# Designing a minibinder against FliW

The target is the flagellar assembly factor FliW from Paenibacillus.

Target sequence: MIKLNTTSLGEIEVAEDQIIAFPEGIPGFGEYRSFTILPIEPGLPFAYLQSVDEERIHFVVVNPFVVFSAYDIEIDQETQTDLQISDPTEVEVWCILAIKDTLEAATVNLLAPIIINSKQRIGKQVILHDSSYAARHLLSELIQQSAAEDKERVRCWCYREN

Starting binder sequence: MRKGHIKISIATQAAPILKKMFREGYSEEETMKLYDFLEKLFLRRVRNVPSLSKEEIEEERAVLEDTKKWLKREYKRKKALQ

All structures here are computed models of the complex, and all binding outcomes are predicted from them rather than measured.

## The binder's strand and neighboring helices

The first mutant combines I6M, T12V and L41I, and its predicted affinity is lower than that of the starting design, which remains the template. Binder Met6 keeps the backbone hydrogen bond to target Ile75 and adds target Ile85 and Asp87 to its packing partners. Binder Val12 rests on target Pro88 as the threonine does, and binder Ile41 adds a contact with target Val66. These contacts do not explain the decline.

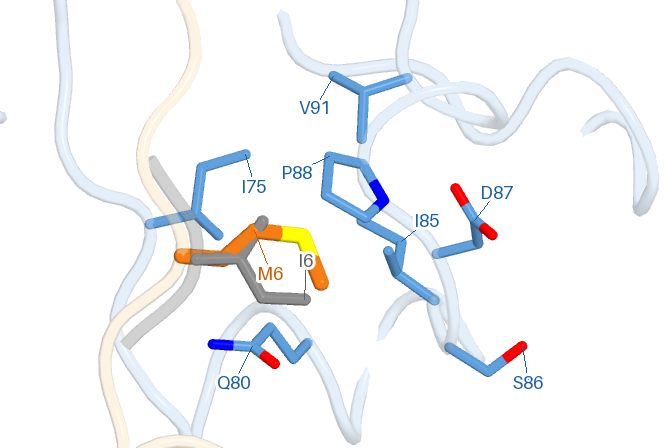
The I6M swap near target Ile75, Gln80, Ile85, Asp87 and Pro88, with the old side chain gray, the new one orange and target residues blue. Throughout, dashed lines are the polar contacts of just the one model drawn; the text counts only contacts that most of the models share.

I6D with R47V is predicted to be strongly deleterious, and the mutant cannot be placed reliably on the target. In the template, binder Ile6 lies against target Gln80 and Pro88, while binder Arg47 only grazes target Glu149. A likely cause is the cost of burying a charge where the strand has a hydrophobic side chain, though the two swaps are not tested separately.

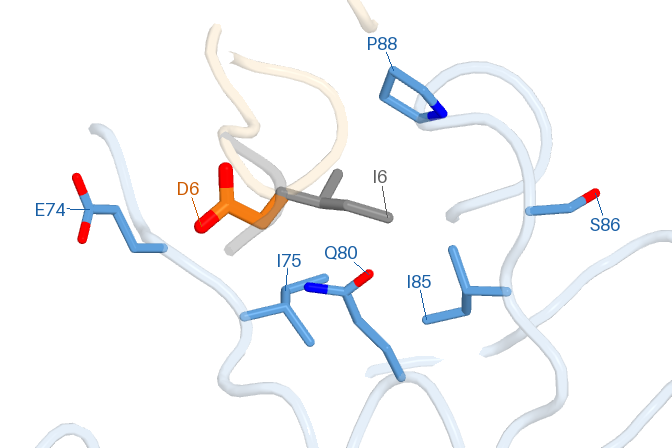
The I6D swap near target Ile75, Gln80, Ile85 and Pro88.

Combining G4S, Q13D and R44S gives much lower predicted affinity, again with no dependable model of the complex. In the template, binder Gly4 makes a backbone hydrogen bond to target Gln80, binder Gln13 bonds to the backbone of target Val91, and binder Arg44 forms a salt bridge with target Asp150. Serine may restrict the glycine loop, or aspartate may be too short to replace glutamine, but no single swap can be blamed.

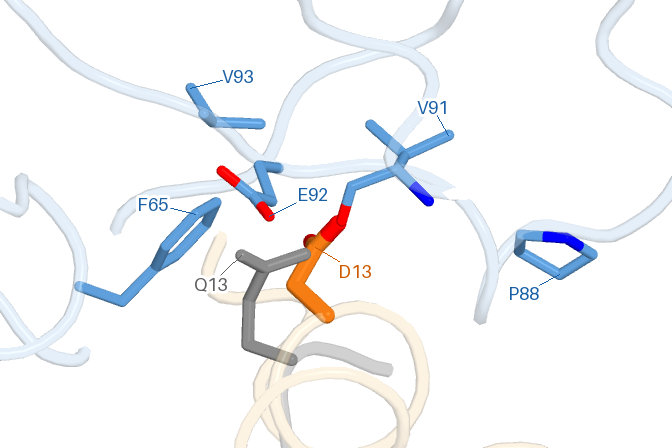
The Q13D swap, laid onto the earlier design's pose, near target Phe65, Val91 and Val93.

The pair S9T and I17L is predicted to be beneficial. Binder residue 9, in the loop after the strand, only brushes target Phe65, Tyr71 and Asp72 in either form. In the first helix, binder residue 17 trades packing on target Trp157 for a faint contact with target Asn63. Binder His5 gains packing on target Glu74, but the contacts offer no clear reason for the improvement. Both swaps enter the template.

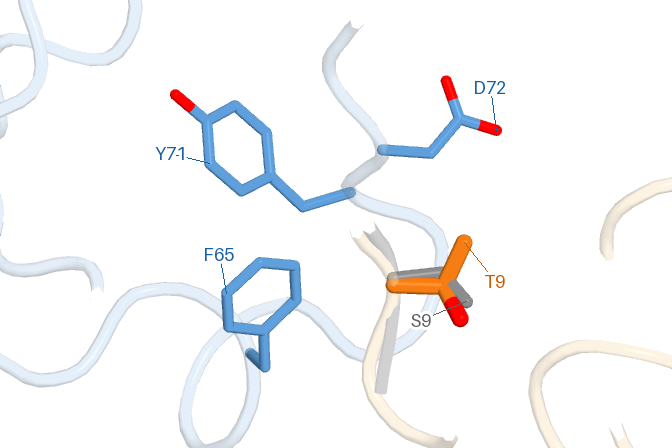
The S9T swap near target Phe65, Tyr71 and Asp72.

With I6M, I10L and P16F, predicted affinity is higher, and all three are carried forward. Binder Met6 again reaches target Ile85 and Asp87, and binder Leu10 keeps the contact with target Phe65. Where binder Pro16 touches target Glu92, phenylalanine extends to target Ser118 as well. Binder Gln13 and Arg45 gain hydrogen bonds to the target backbone at Val93 and Ser69, respectively. Replacing proline may both steady the first helix and cover more surface, although that swap is not isolated. I6M has now appeared in a losing and a winning mutant, so its own value is uncertain.

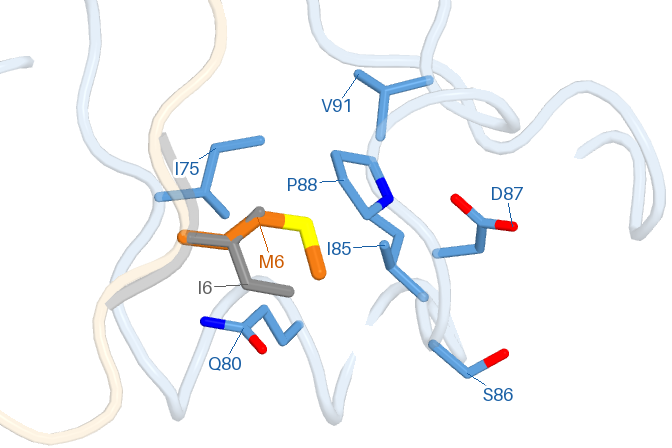
The I6M swap among target Gln80, Ile85, Asp87 and Pro88.

K7A with K19L is predicted to be neutral, and the template stays as it is. On the strand, binder Ala7 gives up the lysine's salt bridge to target Asp72. Binder Leu19 settles onto target Thr89, which the lysine hardly reaches, and binder Lys40 gains a salt bridge with target Glu152. Either the bridge from position 7 is dispensable or the new contacts make up for it.

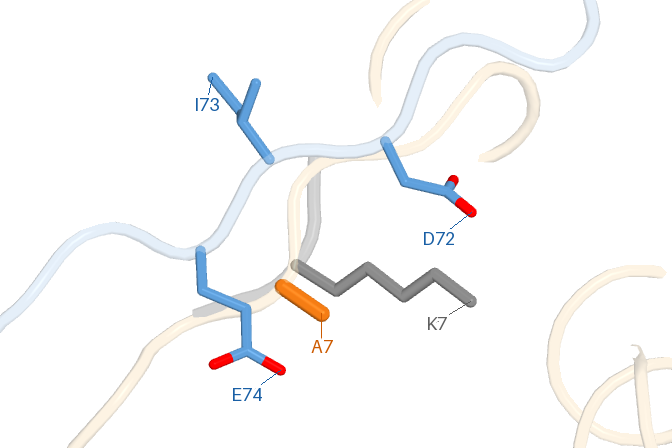
The K7A swap near target Asp72, Ile73 and Glu74.

A mutant carrying G4H, M6F and F37M has lower predicted affinity. Binder residues 4 and 6 keep their backbone hydrogen bonds, and binder Phe6 occupies much the same site as methionine, touching target Ser86 instead of Asp87. In the second helix, binder Met37 loses the phenylalanine's packing on target Val66. The salt bridge from binder Arg2 to target Asp130 also goes, as does the contact of binder Thr12 with target Pro88, so the cost may be spread over several sites.

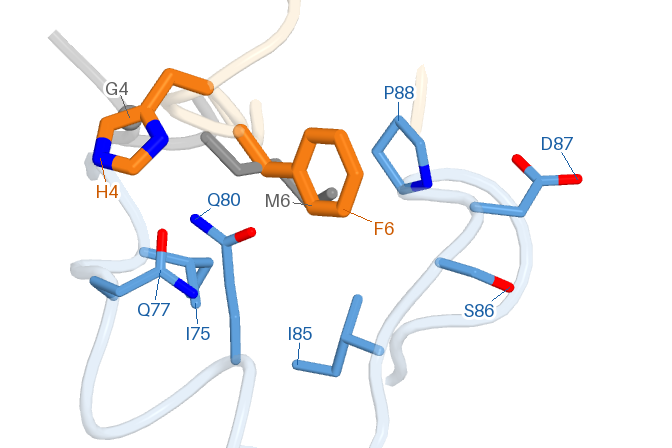
The M6F and G4H swaps near target Ile75, Gln80, Ile85, Ser86 and Pro88.

## The second helix's arginines and the face of the first helix

Together, R2K, R44N and N48T are predicted to be neutral and are not kept. Binder Lys2 preserves the salt bridge with target Asp130. Binder Asn44 exchanges the arginine's bridge to target Asp150 for a hydrogen bond to target Ser69, and binder residue 48 loses only marginal contacts. The charge pair at position 44 therefore seems replaceable.

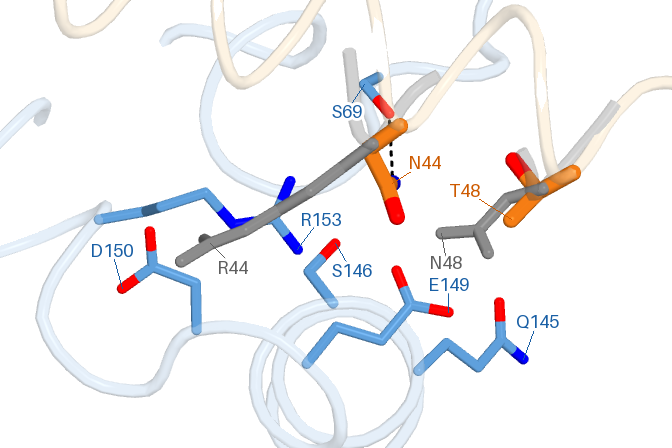
The R44N and N48T swaps near target Ser69, Ser146, Glu149 and Asp150.

Predicted affinity is far lower for F16H, R44A and R45L. Binder His16 leaves target Glu92 and Ser118 for target Thr89, and binder Ala44 makes no lasting contact. Binder Leu45 touches target Ala70 but cannot reproduce the arginine's hydrogen bonds to the backbone of target Ser69 and Ala70, or its salt bridge with target Asp72. Binder Leu10 also comes off target Phe65. Since the previous mutant tolerates losing binder Arg44, positions 16 and 45 are the likelier causes.

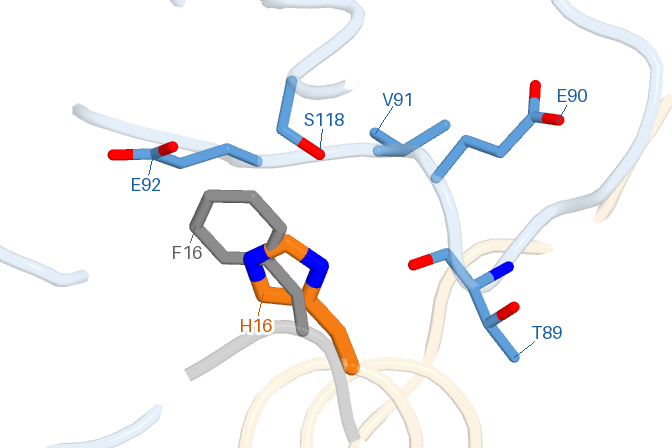
The F16H swap near target Thr89, Glu92 and Ser118.

The combination of H5K, L10Y and R44K is predicted to be deleterious. Binder Lys5 trades the histidine's hydrogen bond to target Glu74 for a salt bridge with target Asp130, and binder Lys44 still pairs with target Asp150. Binder Tyr10 only skims target Phe65, against which leucine packs. Target Asp72 loses its bridge to binder Lys7 and now lies near the like charge of binder Glu60. The larger, more polar tyrosine may fit poorly here and disturb its neighbors.

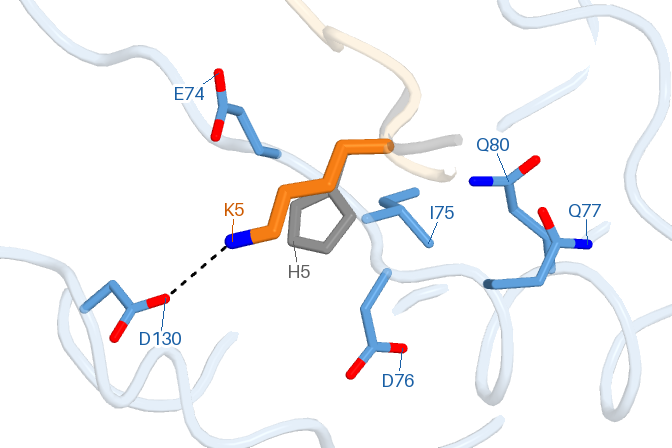
The H5K swap near target Glu74, Asp76 and Asp130.

## The first helix against target Phe65 and Glu92

T12D, Q13E and R47K give higher predicted affinity, and this mutant becomes the template. Binder Asp12 keeps the contact with target Pro88. Binder Glu13 stays on target Phe65 but hydrogen bonds to target Asn63, in place of the glutamine's bonds to the backbone of target Val91 and Val93. Binder Lys47 drops the arginine's salt bridge with target Asp150. Meanwhile, binder Met6 gains target Ser86 and binder Phe16 gains target Val91. A carboxylate is a good partner for an asparagine amide, so the new bond and the extra packing may both contribute, but the credit cannot be divided among the swaps.

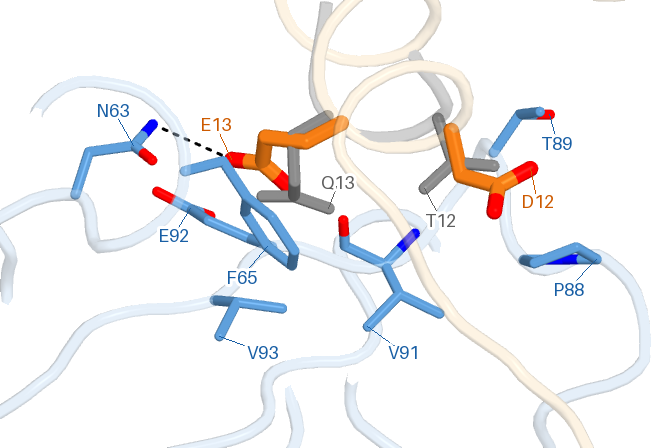
The Q13E and T12D swaps near target Asn63, Phe65, Pro88, Val91 and Val93.

The mutant with F16S, Y26F and V63E is predicted to be strongly deleterious. Binder Phe16 spans target Glu90, Val91, Glu92 and Ser118, whereas serine offers just a hydrogen bond to the Val91 backbone. Binder Phe26 loses the tyrosine's bond to the backbone of target Arg160 and most of its packing there and on target Tyr159. Binder residue 63 is peripheral to the interface in both forms. Lost packing at position 16 is a plausible cause, though the other swaps may add to it.

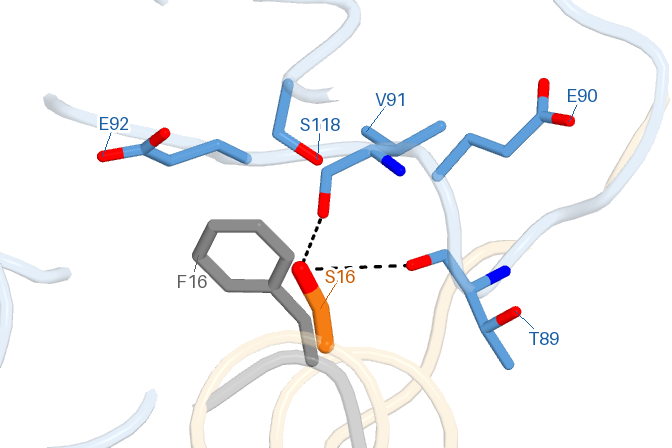
The F16S swap near target Glu90, Val91, Glu92 and Ser118.

For F16E with R45H, predicted affinity is much lower. Binder Glu16 still reaches the site and hydrogen bonds to target Ser118, but it brings a negative charge close to target Glu92. Binder His45 rests on target Ser69 without the arginine's backbone hydrogen bonds or its bridge to target Asp72. Repulsion at one site and a lost polar network at the other could each account for the drop.

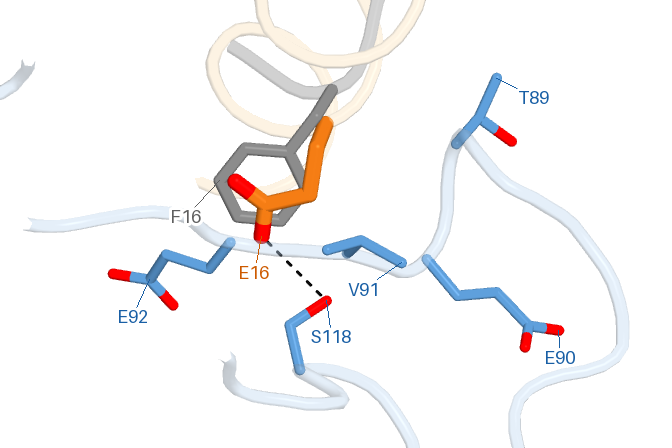
The F16E swap near target Thr89, Val91, Glu92 and Ser118.

L10F, E13Q and E24K are together predicted to be deleterious. Binder Gln13 recovers its bonds to the backbone of target Val91 and Val93 and gives up target Asn63. Binder Phe10 packs against target Ser69 as well as Phe65, while binder residue 24 stays at the margin. Binder Phe16 loses target Val91, and binder Arg45 loses its bond to target Ala70. As with tyrosine at position 10, binder Glu60 ends up near target Asp72. The result fits a preference for leucine at 10, glutamate at 13, or both.

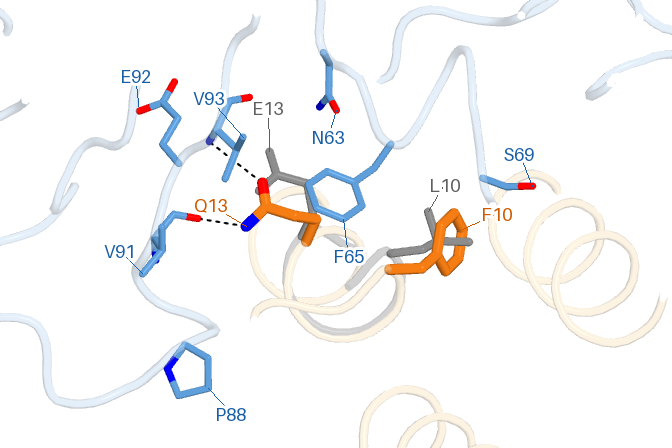
The E13Q and L10F swaps near target Asn63, Phe65, Ser69, Val91 and Val93.

## The interface rim and the region around target Asp72

E24N with L34V is predicted to be neutral, leaving the template unchanged. Binder Glu24 and Leu34 only graze target Arg160 and Trp157, respectively, and their replacements make no persistent contact. The hydrogen bond from binder Glu13 to target Asn63 also disappears, while binder Lys20 gains a salt bridge with target Glu92. This suggests that the Asn63 bond is not essential.

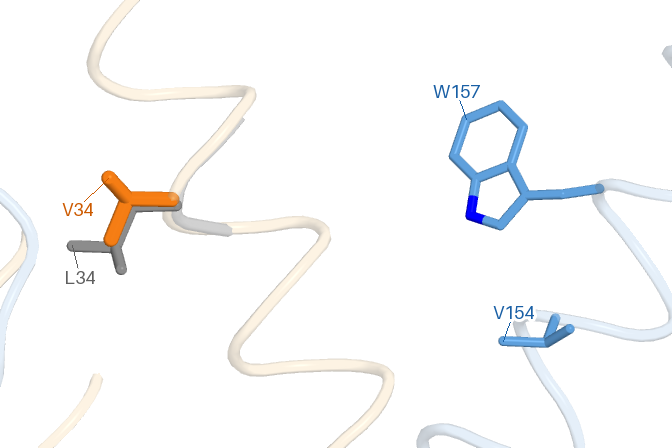
The L34V swap near target Val154 and Trp157.

The swaps K7Y, E24I and R45K yield far lower predicted affinity. Binder Tyr7 hydrogen bonds to target Glu74 instead of pairing with target Asp72, and binder Ile24 has no stable partner on the target. Binder Lys45 lies against target Ser69 and Ala70 but makes neither the backbone bonds nor the salt bridge of arginine. Target Asp72 thus loses both positive partners, and binder Phe37 and Leu41 come away from target Val66. Because other swaps at 7 and 24 are tolerated, R45K is the leading suspect: lysine keeps the charge but lacks the guanidinium group that can bond to several acceptors across a broad, flat edge.

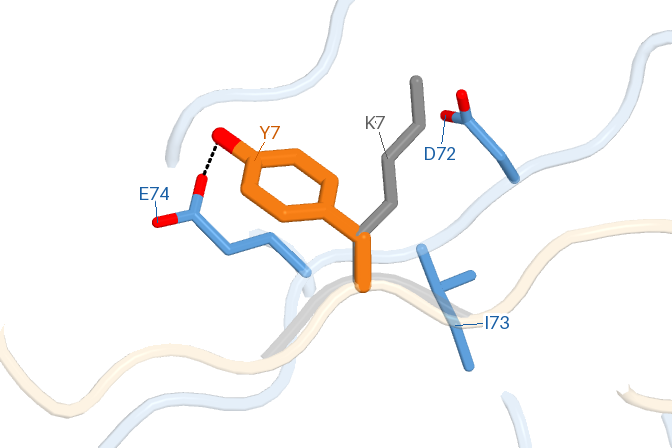
The K7Y swap near target Asp72, Ile73 and Glu74.

## The whole interface

The best design is the template formed by adding T12D, Q13E and R47K to the earlier S9T, I17L, I6M, I10L and P16F. Its predicted affinity is far higher than that of the starting design, and its interface is modeled with confidence.

Final binder sequence: MRKGHMKITLADEAAFLLKKMFREGYSEEETMKLYDFLEKLFLRRVKNVPSLSKEEIEEERAVLEDTKKWLKREYKRKKALQ

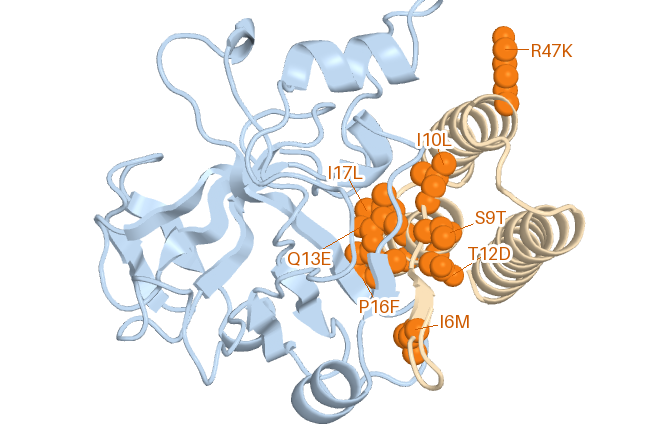
The final complex, with the target pale blue, the binder pale orange and the side chains that differ from the start shown as orange spheres.

The predictions favor a binder strand whose backbone pairs with target Ile73 and Ile75, with hydrophobic side chains at binder positions 6 and 8 (here methionine and isoleucine) packing toward target Pro88. On the binder's first helix, they favor leucine at 10 and glutamate at 13 against target Phe65, and phenylalanine at 16 across target Glu90 to Glu92 and Ser118. On the second helix, they favor arginine at 45, bonding to target Asp72 and the backbone of Ser69 and Ala70, with binder Phe37 and Leu41 covering target Val66. Binder positions 24, 34, 44 and 48 appear more forgiving.

Because every mutant combines swaps, these preferences are inferences. With that caveat, the predictions argue against aspartate at binder position 6 or 13, aromatic rings at 10, small, polar or acidic side chains at 16, and leucine, histidine or even lysine in place of arginine at 45.